# Design review: a nanobody against ribosomal protein uL24

The target was large ribosomal subunit protein uL24 from a Chloroflexota bacterium.

Target sequence: MSNKMKLNDNVWVIAGKDIGKKGQIISIDLNKNKALVSGVNIIKRHQAPRSQSDPGGIIEKEAFIHCSNLKVICPSCDSPTRVGFRLLNDGKRARYCKIQKCNEVID

Starting nanobody, numbered sequentially along the chain: QVQLVESGGGLVQAGGSLRLSCAASGRILSTSVMGWFRQAPGKEREFVAVVRWSNGYTDYAHSVKGRFTISRDNAKNTVYLQMNSLKPEDTAVYYCAVFNISIRSPPYNYWGQGTQVTVSS

The predicted pose of the binder on its target:
Amino acid sequence: MSNKMKLNDNVWVIAGKDIGKKGQIISIDLNKNKALVSGVNIIKRHQAPRSQSDPGGIIEKEAFIHCSNLKVICPSCDSPTRVGFRLLNDGKRARYCKIQKCNEVID
Amino acid sequence: QVQLVESGGGLVQAGGSLRLSCAASGRILSTSVMGWFRQAPGKEREFVAVVRWSNGYTDYAHSVKGRFTISRDNAKNTVYLQMNSLKPEDTAVYYCAVFNISIRSPPYNYWGQGTQVTVSS
Repeated sequence: MSNKMKLNDNVWVIAGKDIGKKGQIISIDLNKNKALVSGVNIIKRHQAPRSQSDPGGIIEKEAFIHCSNLKVICPSCDSPTRVGFRLLNDGKRARYCKIQKCNEVID
Repeated sequence: QVQLVESGGGLVQAGGSLRLSCAASGRILSTSVMGWFRQAPGKEREFVAVVRWSNGYTDYAHSVKGRFTISRDNAKNTVYLQMNSLKPEDTAVYYCAVFNISIRSPPYNYWGQGTQVTVSS
């Protein structure tokens, strides 16, 4: 089944330590139903030196968060929403905002 | 600053109903969402229901859809959660919260102190 979330979606965190935050999806692991979300679930990693110009150190980066912890923010109505699917006139499937008064295609 | 005060919690038998209220002091931005989260003992806080302040659009956790109804009263700066057909698994502290989720502005959030709901079998 296709994932309701895609790269570049804006999402709102509804569970976990980052509850309430928002960000953009920068990577998705469809098999594990997890995503990297810009600015969300930041962890500290030790990065070993790679060269004289890259000495390494402690860096901060996003770690995966389960997609069940996220809701899509509809770009048309700016509301947290559930995502549906419909066929467009050209026969391709598109996601849409399931809020009745919005009902716009997402992307 | 926004302060949130929940009320209406209590002890109820399974199958019963409760209505929670959350009154906000201060201005709630039109781009905000306001709603309810809950936390059972030993579990993480989870989403229950939300309403967008400007337009009244609502969304619900799957586990409560059809049983719970969120509503707002802009004049009273208040949201309500009507909880029907309550089950023991609905037992939790219920927290009111408000968030700014506009993609064009920094986030903010405010939380209430919570109100206990206990559903006995």

All structures and outcomes described here were computed by a model, and none was measured experimentally.

## Trial 1

N55→D + Y57→W + F99→Y was predicted to diminish binding sharply. In the starting nanobody, CDR2's N55 grazed target S79 and Y57 lay against target C77, I99 and K101, while F99 in CDR3 covered target W12 and G20. The variant could not be placed reliably, and the effects of the new charge, larger ring and extra hydroxyl could not be separated.

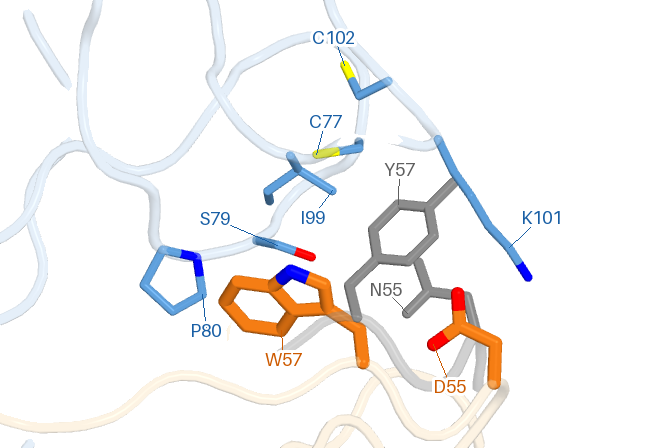
Y57→W and N55→D near target C77, S79, I99 and K101, with old side chains gray, new ones orange and target residues blue. The close-ups each come from a single predicted structure, whose polar contacts are dashed; the discussion ignores those that don't recur across predictions.

## Trial 2

With V50→R alone, predicted affinity fell steeply from that of the starting design. This CDR2 valine had rested against target W12, and the arginine variant had no dependable binding mode. A long, charged side chain probably fitted poorly where a small hydrophobic one had met the indole ring.

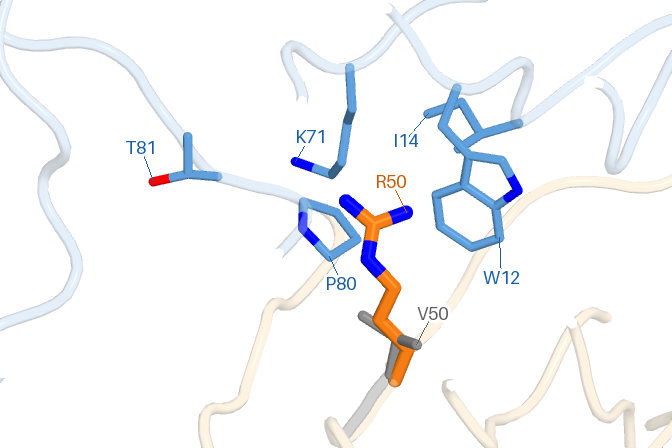
V50→R, overlaid on the earlier design's pose, with target W12, I14, K71 and P80.

## Trial 3

The CDR3 pair N100→T + I101→F lowered predicted affinity. Binder N100 had only brushed target K22, whereas I101 sat against target W12 and P80. A rigid phenyl ring may have been too bulky there, but the modelled complex was too uncertain to implicate either mutation.

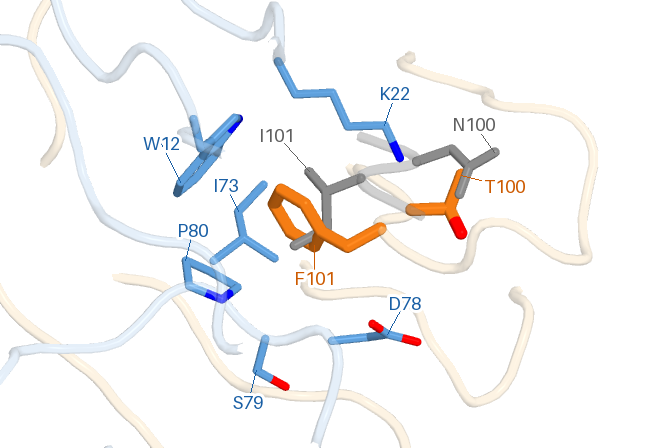
I101→F and N100→T with target W12, K22, I73 and P80.

## Trial 4

V33→P + D59→Y + F99→Y brought a large fall in predicted affinity. V33 in CDR1 and F99 in CDR3 had both touched target W12, and D59 in CDR2 had formed salt bridges with target K71 and R82. No credible complex emerged. Removing that negative charge, constraining the CDR1 backbone and enlarging the CDR3 ring were all plausible causes.

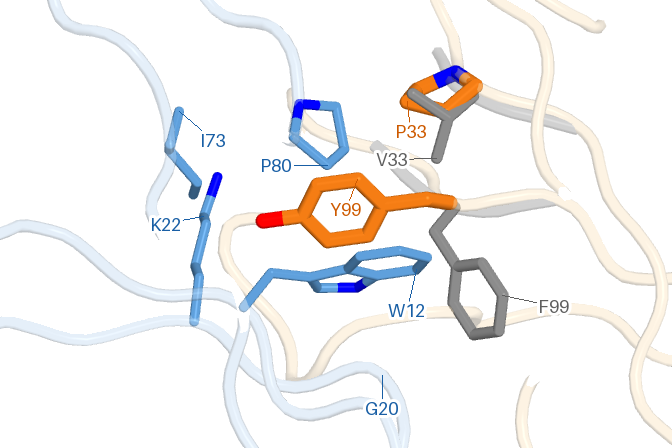
F99→Y and V33→P, overlaid on the earlier design's pose, with target W12, G20 and P80.

## Trial 5

R104→K left predicted affinity essentially unchanged, and the starting sequence remained the working design. The CDR3 arginine had made only glancing contact with target D78, and the lysine found no consistent partner. Framework R45 newly touched target I19, without evident benefit. Position 104 appeared peripheral enough to tolerate a swap that kept its charge.

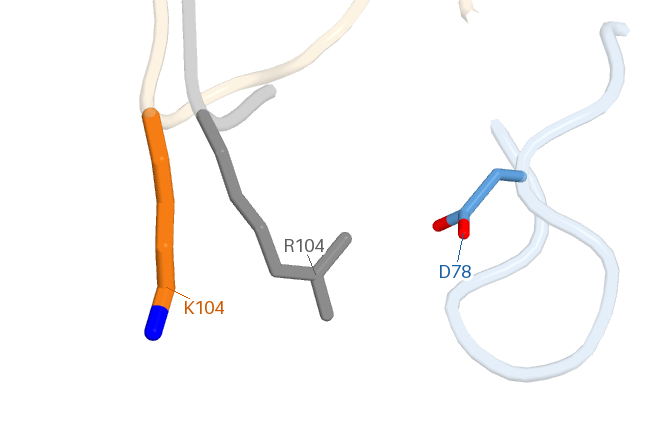
R104→K beside target D78.

## Trial 6

On its own, F99→Y was predicted to diminish binding greatly. The binder's phenylalanine had lain over target W12 and G20, and adding just a hydroxyl left the model without a trustworthy pose. The site probably lacked either room or a hydrogen-bond partner for that group. This mutation could have accounted for the losses in trials 1 and 4, so those said little about their other mutations.

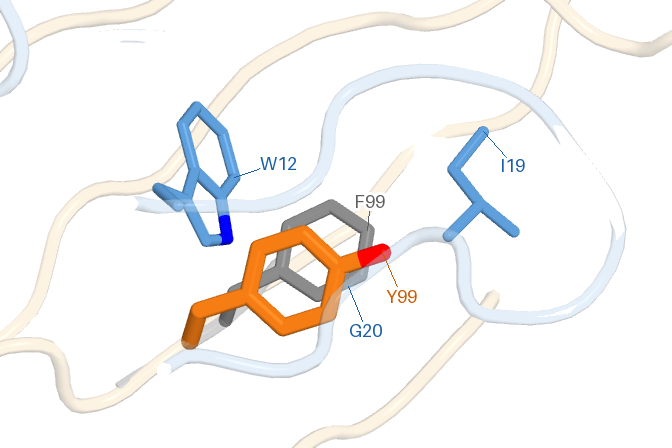
F99→Y with target W12, I19 and G20.

## Trial 7

Y57→F + I103→R was predicted to boost binding, and the variant became the working design. In CDR2, F57 kept the tyrosine's contacts with target C77, I99 and K101 and also reached S79. In CDR3, R103 touched target N10 as the isoleucine had, while binder D59 settled against target R82. A ring without a hydroxyl may have suited the largely nonpolar surface around target C77 and I99, though neither mutation was tested alone.

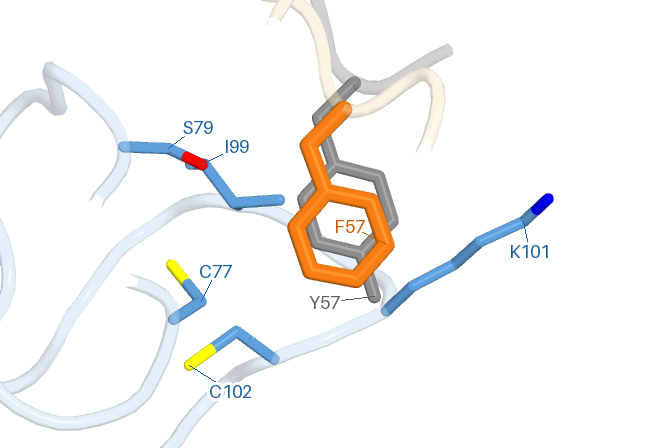
Y57→F with target C77, S79, I99 and K101.

## Trial 8

Predicted affinity dropped far below the working design's with S102→Y + R103→L. Within CDR3, the backbone of S102 had hydrogen-bonded to target K22, and R103 had leaned on target N10. A backbone bond needs no particular side chain, but a bulky tyrosine could have displaced the loop. Without a reliable pose, that remained conjecture.

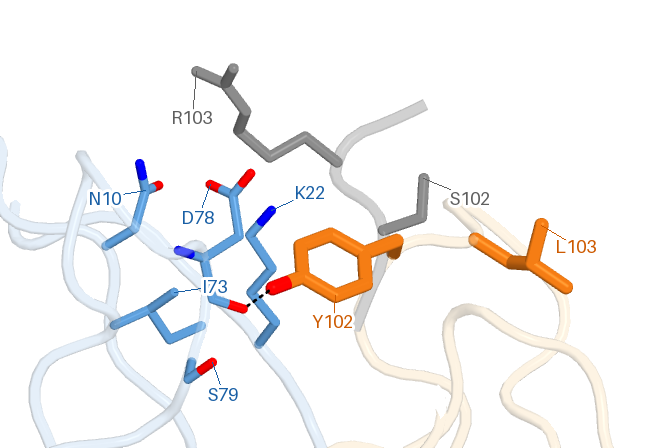
S102→Y and R103→L with target N10, K22 and D78.

## Trial 9

F99→T + P106→Q, both in CDR3, was predicted to diminish binding severely. A small polar threonine could hardly replace the phenyl ring's coverage of target W12 and G20. P106 had only skimmed target K22, although its rigidity may have helped shape the loop. The model found no convincing placement to distinguish these explanations.

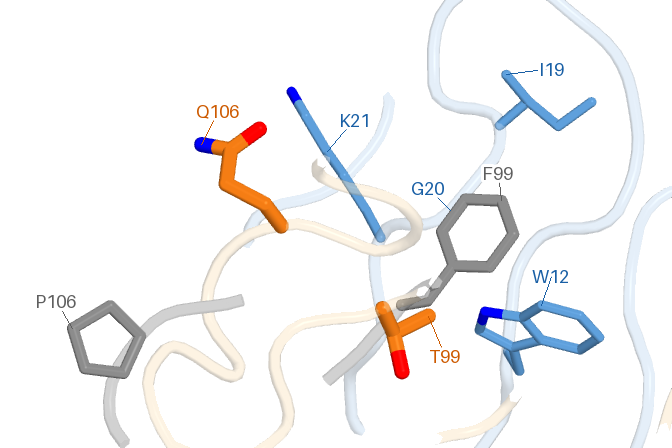
F99→T and P106→Q, overlaid on the earlier design's pose, with target W12, G20 and K21.

## Trial 10

Predicted affinity rose with R52→N, which was carried into the working design. The CDR2 arginine had lain along target D78 and S79 and hydrogen-bonded to the D78 backbone, with no salt bridge. Asparagine kept that bond and added one to S79, while binder N55 gained a bond to the backbone of target C77. The shorter amide apparently let CDR2 fit this target loop more closely.

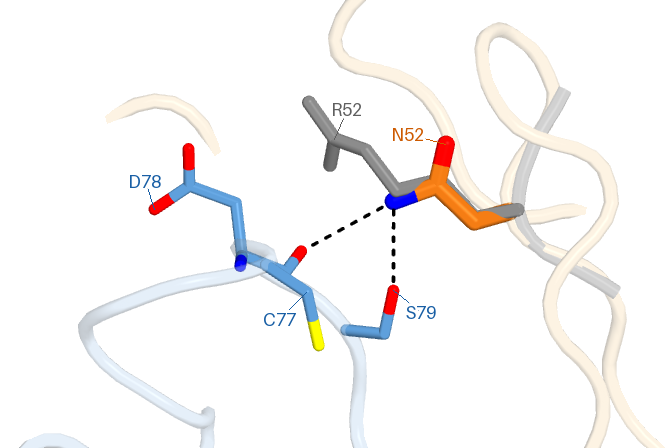
R52→N with target C77, D78 and S79.

## Trial 11

V33→Y + D59→Q cut predicted affinity heavily. In the working design, CDR2's D59 paired with target K71 and R82, touched T81 and hydrogen-bonded to the R82 backbone. Neutral glutamine could not form salt bridges, and tyrosine may have crowded the place V33 occupied against target W12 and P80. The variant's pose was too doubtful to apportion the loss.

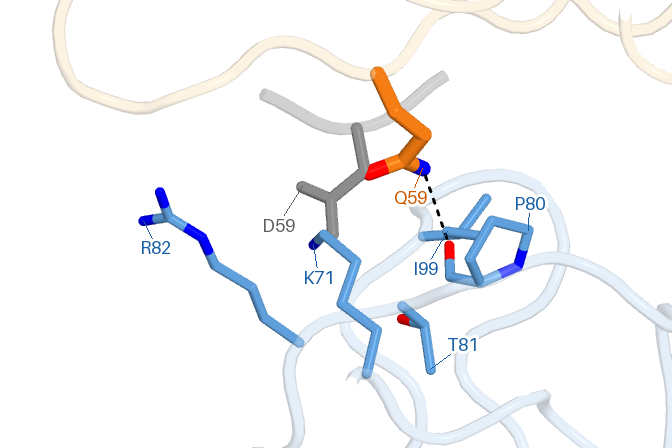
D59→Q with target K71, T81 and R82.

## Trial 12

Three adjacent CDR3 mutations, I101→P + S102→L + R103→S, were predicted to diminish binding. Binder I101 had spanned target W12, I73 and P80; proline kept only W12 and picked up K22. L102 met target D78 in place of the serine's faint contact with K22, and S103 lost the arginine's slight hold on target N10 and K22. Reduced hydrophobic coverage by residue 101 was a plausible contributor.

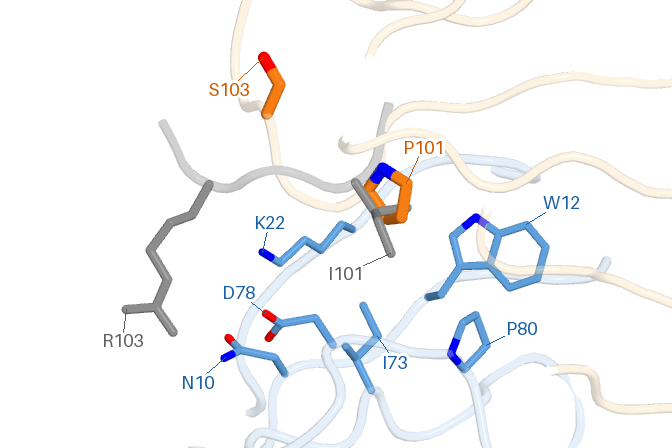
I101→P and R103→S with target N10, W12, K22, I73 and P80.

## Trial 13

A steep fall in predicted affinity followed T58→Y + F99→L + S102→W, and the variant had no well-defined pose. T58 in CDR2 and S102 in CDR3 had been marginal contacts, near target I99 and K22 respectively, and both received large rings. Leucine kept binder position 99 hydrophobic but offered target W12 and G20 no flat aromatic face. Any of these changes could have been responsible.

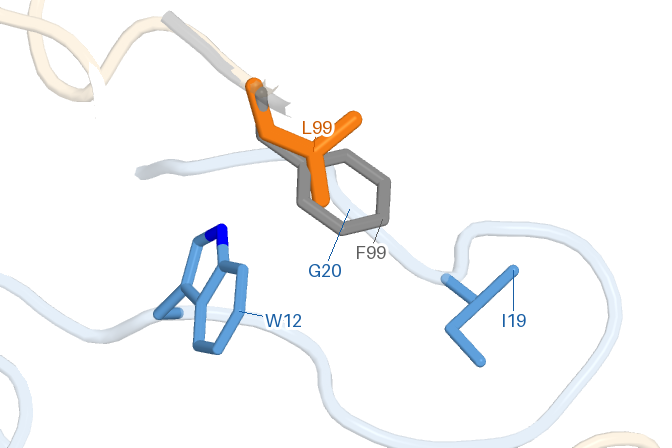
F99→L with target W12, I19 and G20.

## Trial 14

With D59→F + F99→V + R103→K, predicted affinity fell. In CDR2, F59 lay against target K71, P80, T81 and R82 but gave up the aspartate's salt bridges and hydrogen bond. In CDR3, V99 scarcely reached target W12 and G20, and K103 stayed as peripheral as the arginine.

Binder F37, F47 and V50 lost their respective contacts with target I14, K71 and P80. New contacts from binder R45 to target I19 and from N52 to the target's C77 backbone apparently did not compensate.

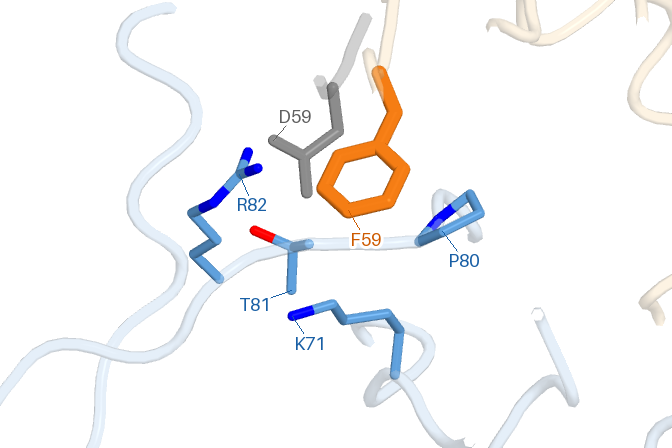
D59→F with target K71, P80, T81 and R82.

## Trial 15

V33→R + D59→M + S102→L was predicted to diminish binding markedly, and no reliable complex was obtained. Arginine put a charge in CDR1 where valine had met target W12 and P80, while methionine removed the charge facing target K71 and R82. Both looked like chemical mismatches, though neither was separated from the other or from the leucine, which replaced a serine close to target K22.

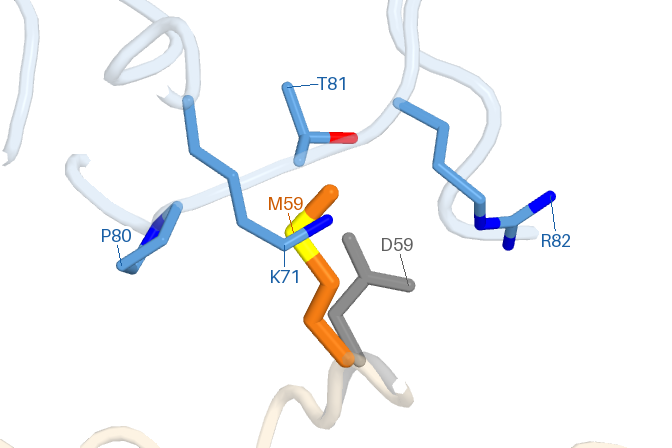
D59→M, overlaid on the earlier design's pose, with target K71, T81 and R82.

## Trial 16

N100→D + R103→I + P107→N raised predicted affinity and gave a new working design. Neither N100 nor P107 in CDR3 had held a steady target contact. D100 now formed a salt bridge with target K22 and bonded to it through its own backbone, while N107 lay against target K21 and K22 and hydrogen-bonded to the K22 backbone.

The restored I103 touched target N10, K22 and G23 more fully than arginine had, and the backbone of binder P106 also bonded to K22. The gain probably came from CDR3 closing around this lysine, but no single mutation could be credited.

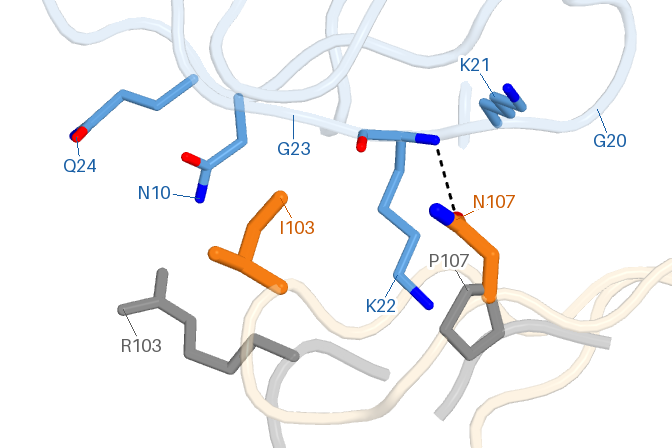
R103→I and P107→N with target N10, K21, K22 and G23.

## Trial 17

Under N52→Y + N55→S + S102→R, predicted affinity plunged. The CDR2 asparagines had hydrogen-bonded to the target's C77–S79 loop, and tyrosine may have been too large and serine too short to do likewise. In CDR3, arginine brought a positive charge near target K22, which the backbone of S102 had bound. The pose was too uncertain to confirm any of this.

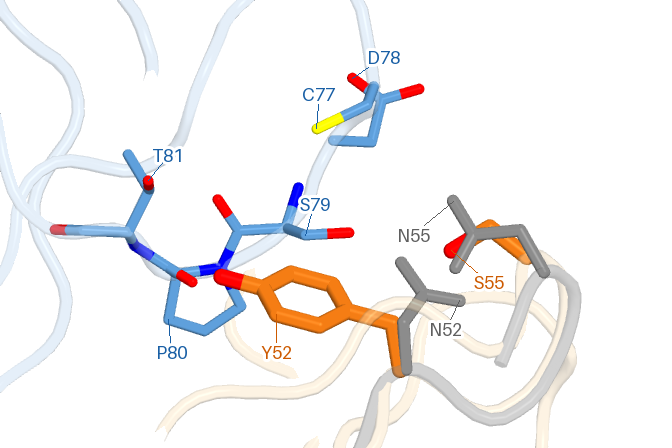
N52→Y and N55→S, overlaid on the earlier design's pose, with target C77, D78 and S79.

## Trial 18

F99→L + S102→T + P106→L was predicted to diminish binding substantially. Binder L99 touched target W12 and K22 but left I19 and G20, which the phenylalanine had covered. T102 and L106 both lost their predecessors' backbone bonds to K22, and the D100 salt bridge disappeared. Binder V33 and I101 came away from W12, with I101 meeting target D78. The mutations seemed to have shifted CDR3 as a whole.

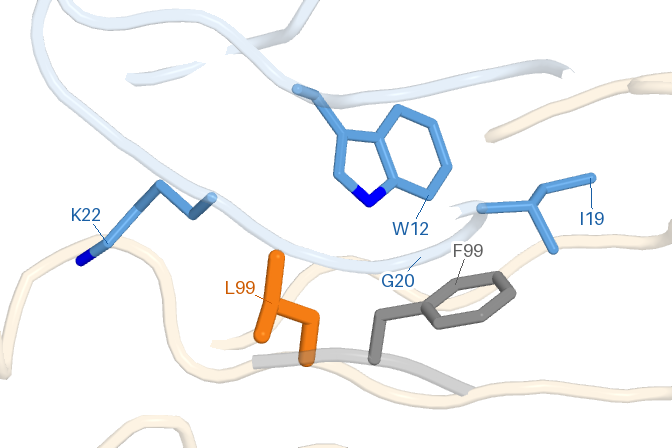
F99→L with target W12, I19, G20 and K22.

## Trial 19

N52→Q + F57→E + D100→M produced a large drop in predicted affinity. In CDR2, Q52 touched target S79 without the asparagine's hydrogen bonds, and E57 kept only target I99 of the ring's partners. In CDR3, M100 retained the backbone bond to target K22 but not the salt bridge.

Binder N55, F47 and V50 also let go of target C77, K71 and P80, respectively. A new hydrogen bond from binder S102 to target D78 was apparently poor compensation.

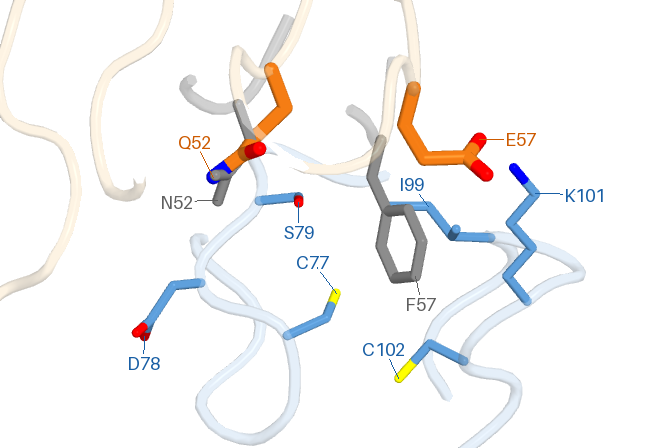
F57→E and N52→Q with target C77, D78, S79, I99 and K101.

## The final design

The best design was that of trial 16, which differed from the start by R52→N + Y57→F + N100→D + P107→N. Its predicted affinity was far higher than the starting nanobody's, and its interface was modelled with confidence.

Final sequence: QVQLVESGGGLVQAGGSLRLSCAASGRILSTSVMGWFRQAPGKEREFVAVVNWSNGFTDYAHSVKGRFTISRDNAKNTVYLQMNSLKPEDTAVYYCAVFDISIRSPNYNYWGQGTQVTVSS

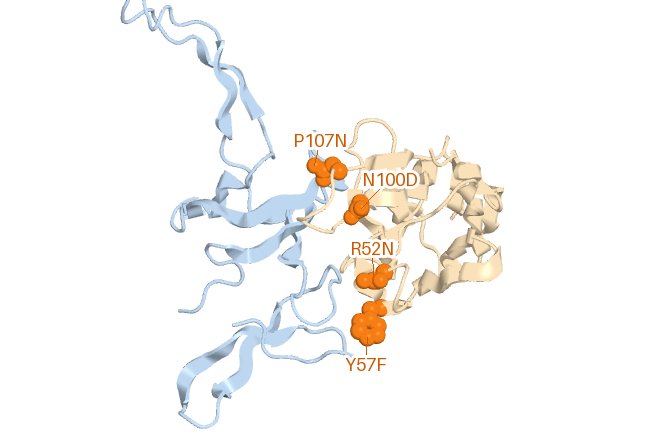
The final complex, with the target pale blue, the binder pale orange and side chains that differ from the start as orange spheres.

## What this target wants from a binder

The predictions favored hydrophobic cover for target W12 and its neighbors I14, I19 and P80. Binder V33, V50, F99 and I101 supplied it, along with the unmutated framework residues F37, F47 and W111. The clearest things to avoid were tyrosine at 99 and arginine at 50, each very costly alone. Every variant with a smaller residue at 99, or a replacement at 33 or 101, also lost predicted affinity, though always alongside other mutations.

At the target's C77–S79 loop, the predictions favored short amides at binder positions 52 and 55, with the asparagine at 52 supported by a single mutation. Phenylalanine at 57 suited the adjoining surface of target C77, I99 and K101.

Acidic residues were favored opposite the target's positive charges: binder D59 facing K71 and R82, and D100 facing K22. No variant that removed either improved, although these mutations were never isolated. The preferred CDR3 also held target K22 through backbone hydrogen bonds, with a small serine at 102, proline at 106, and I103 and N107 alongside. Variants with larger residues at 102 or without P106 all fared worse, so the predictions favored preserving the loop's shape as well as its chemistry.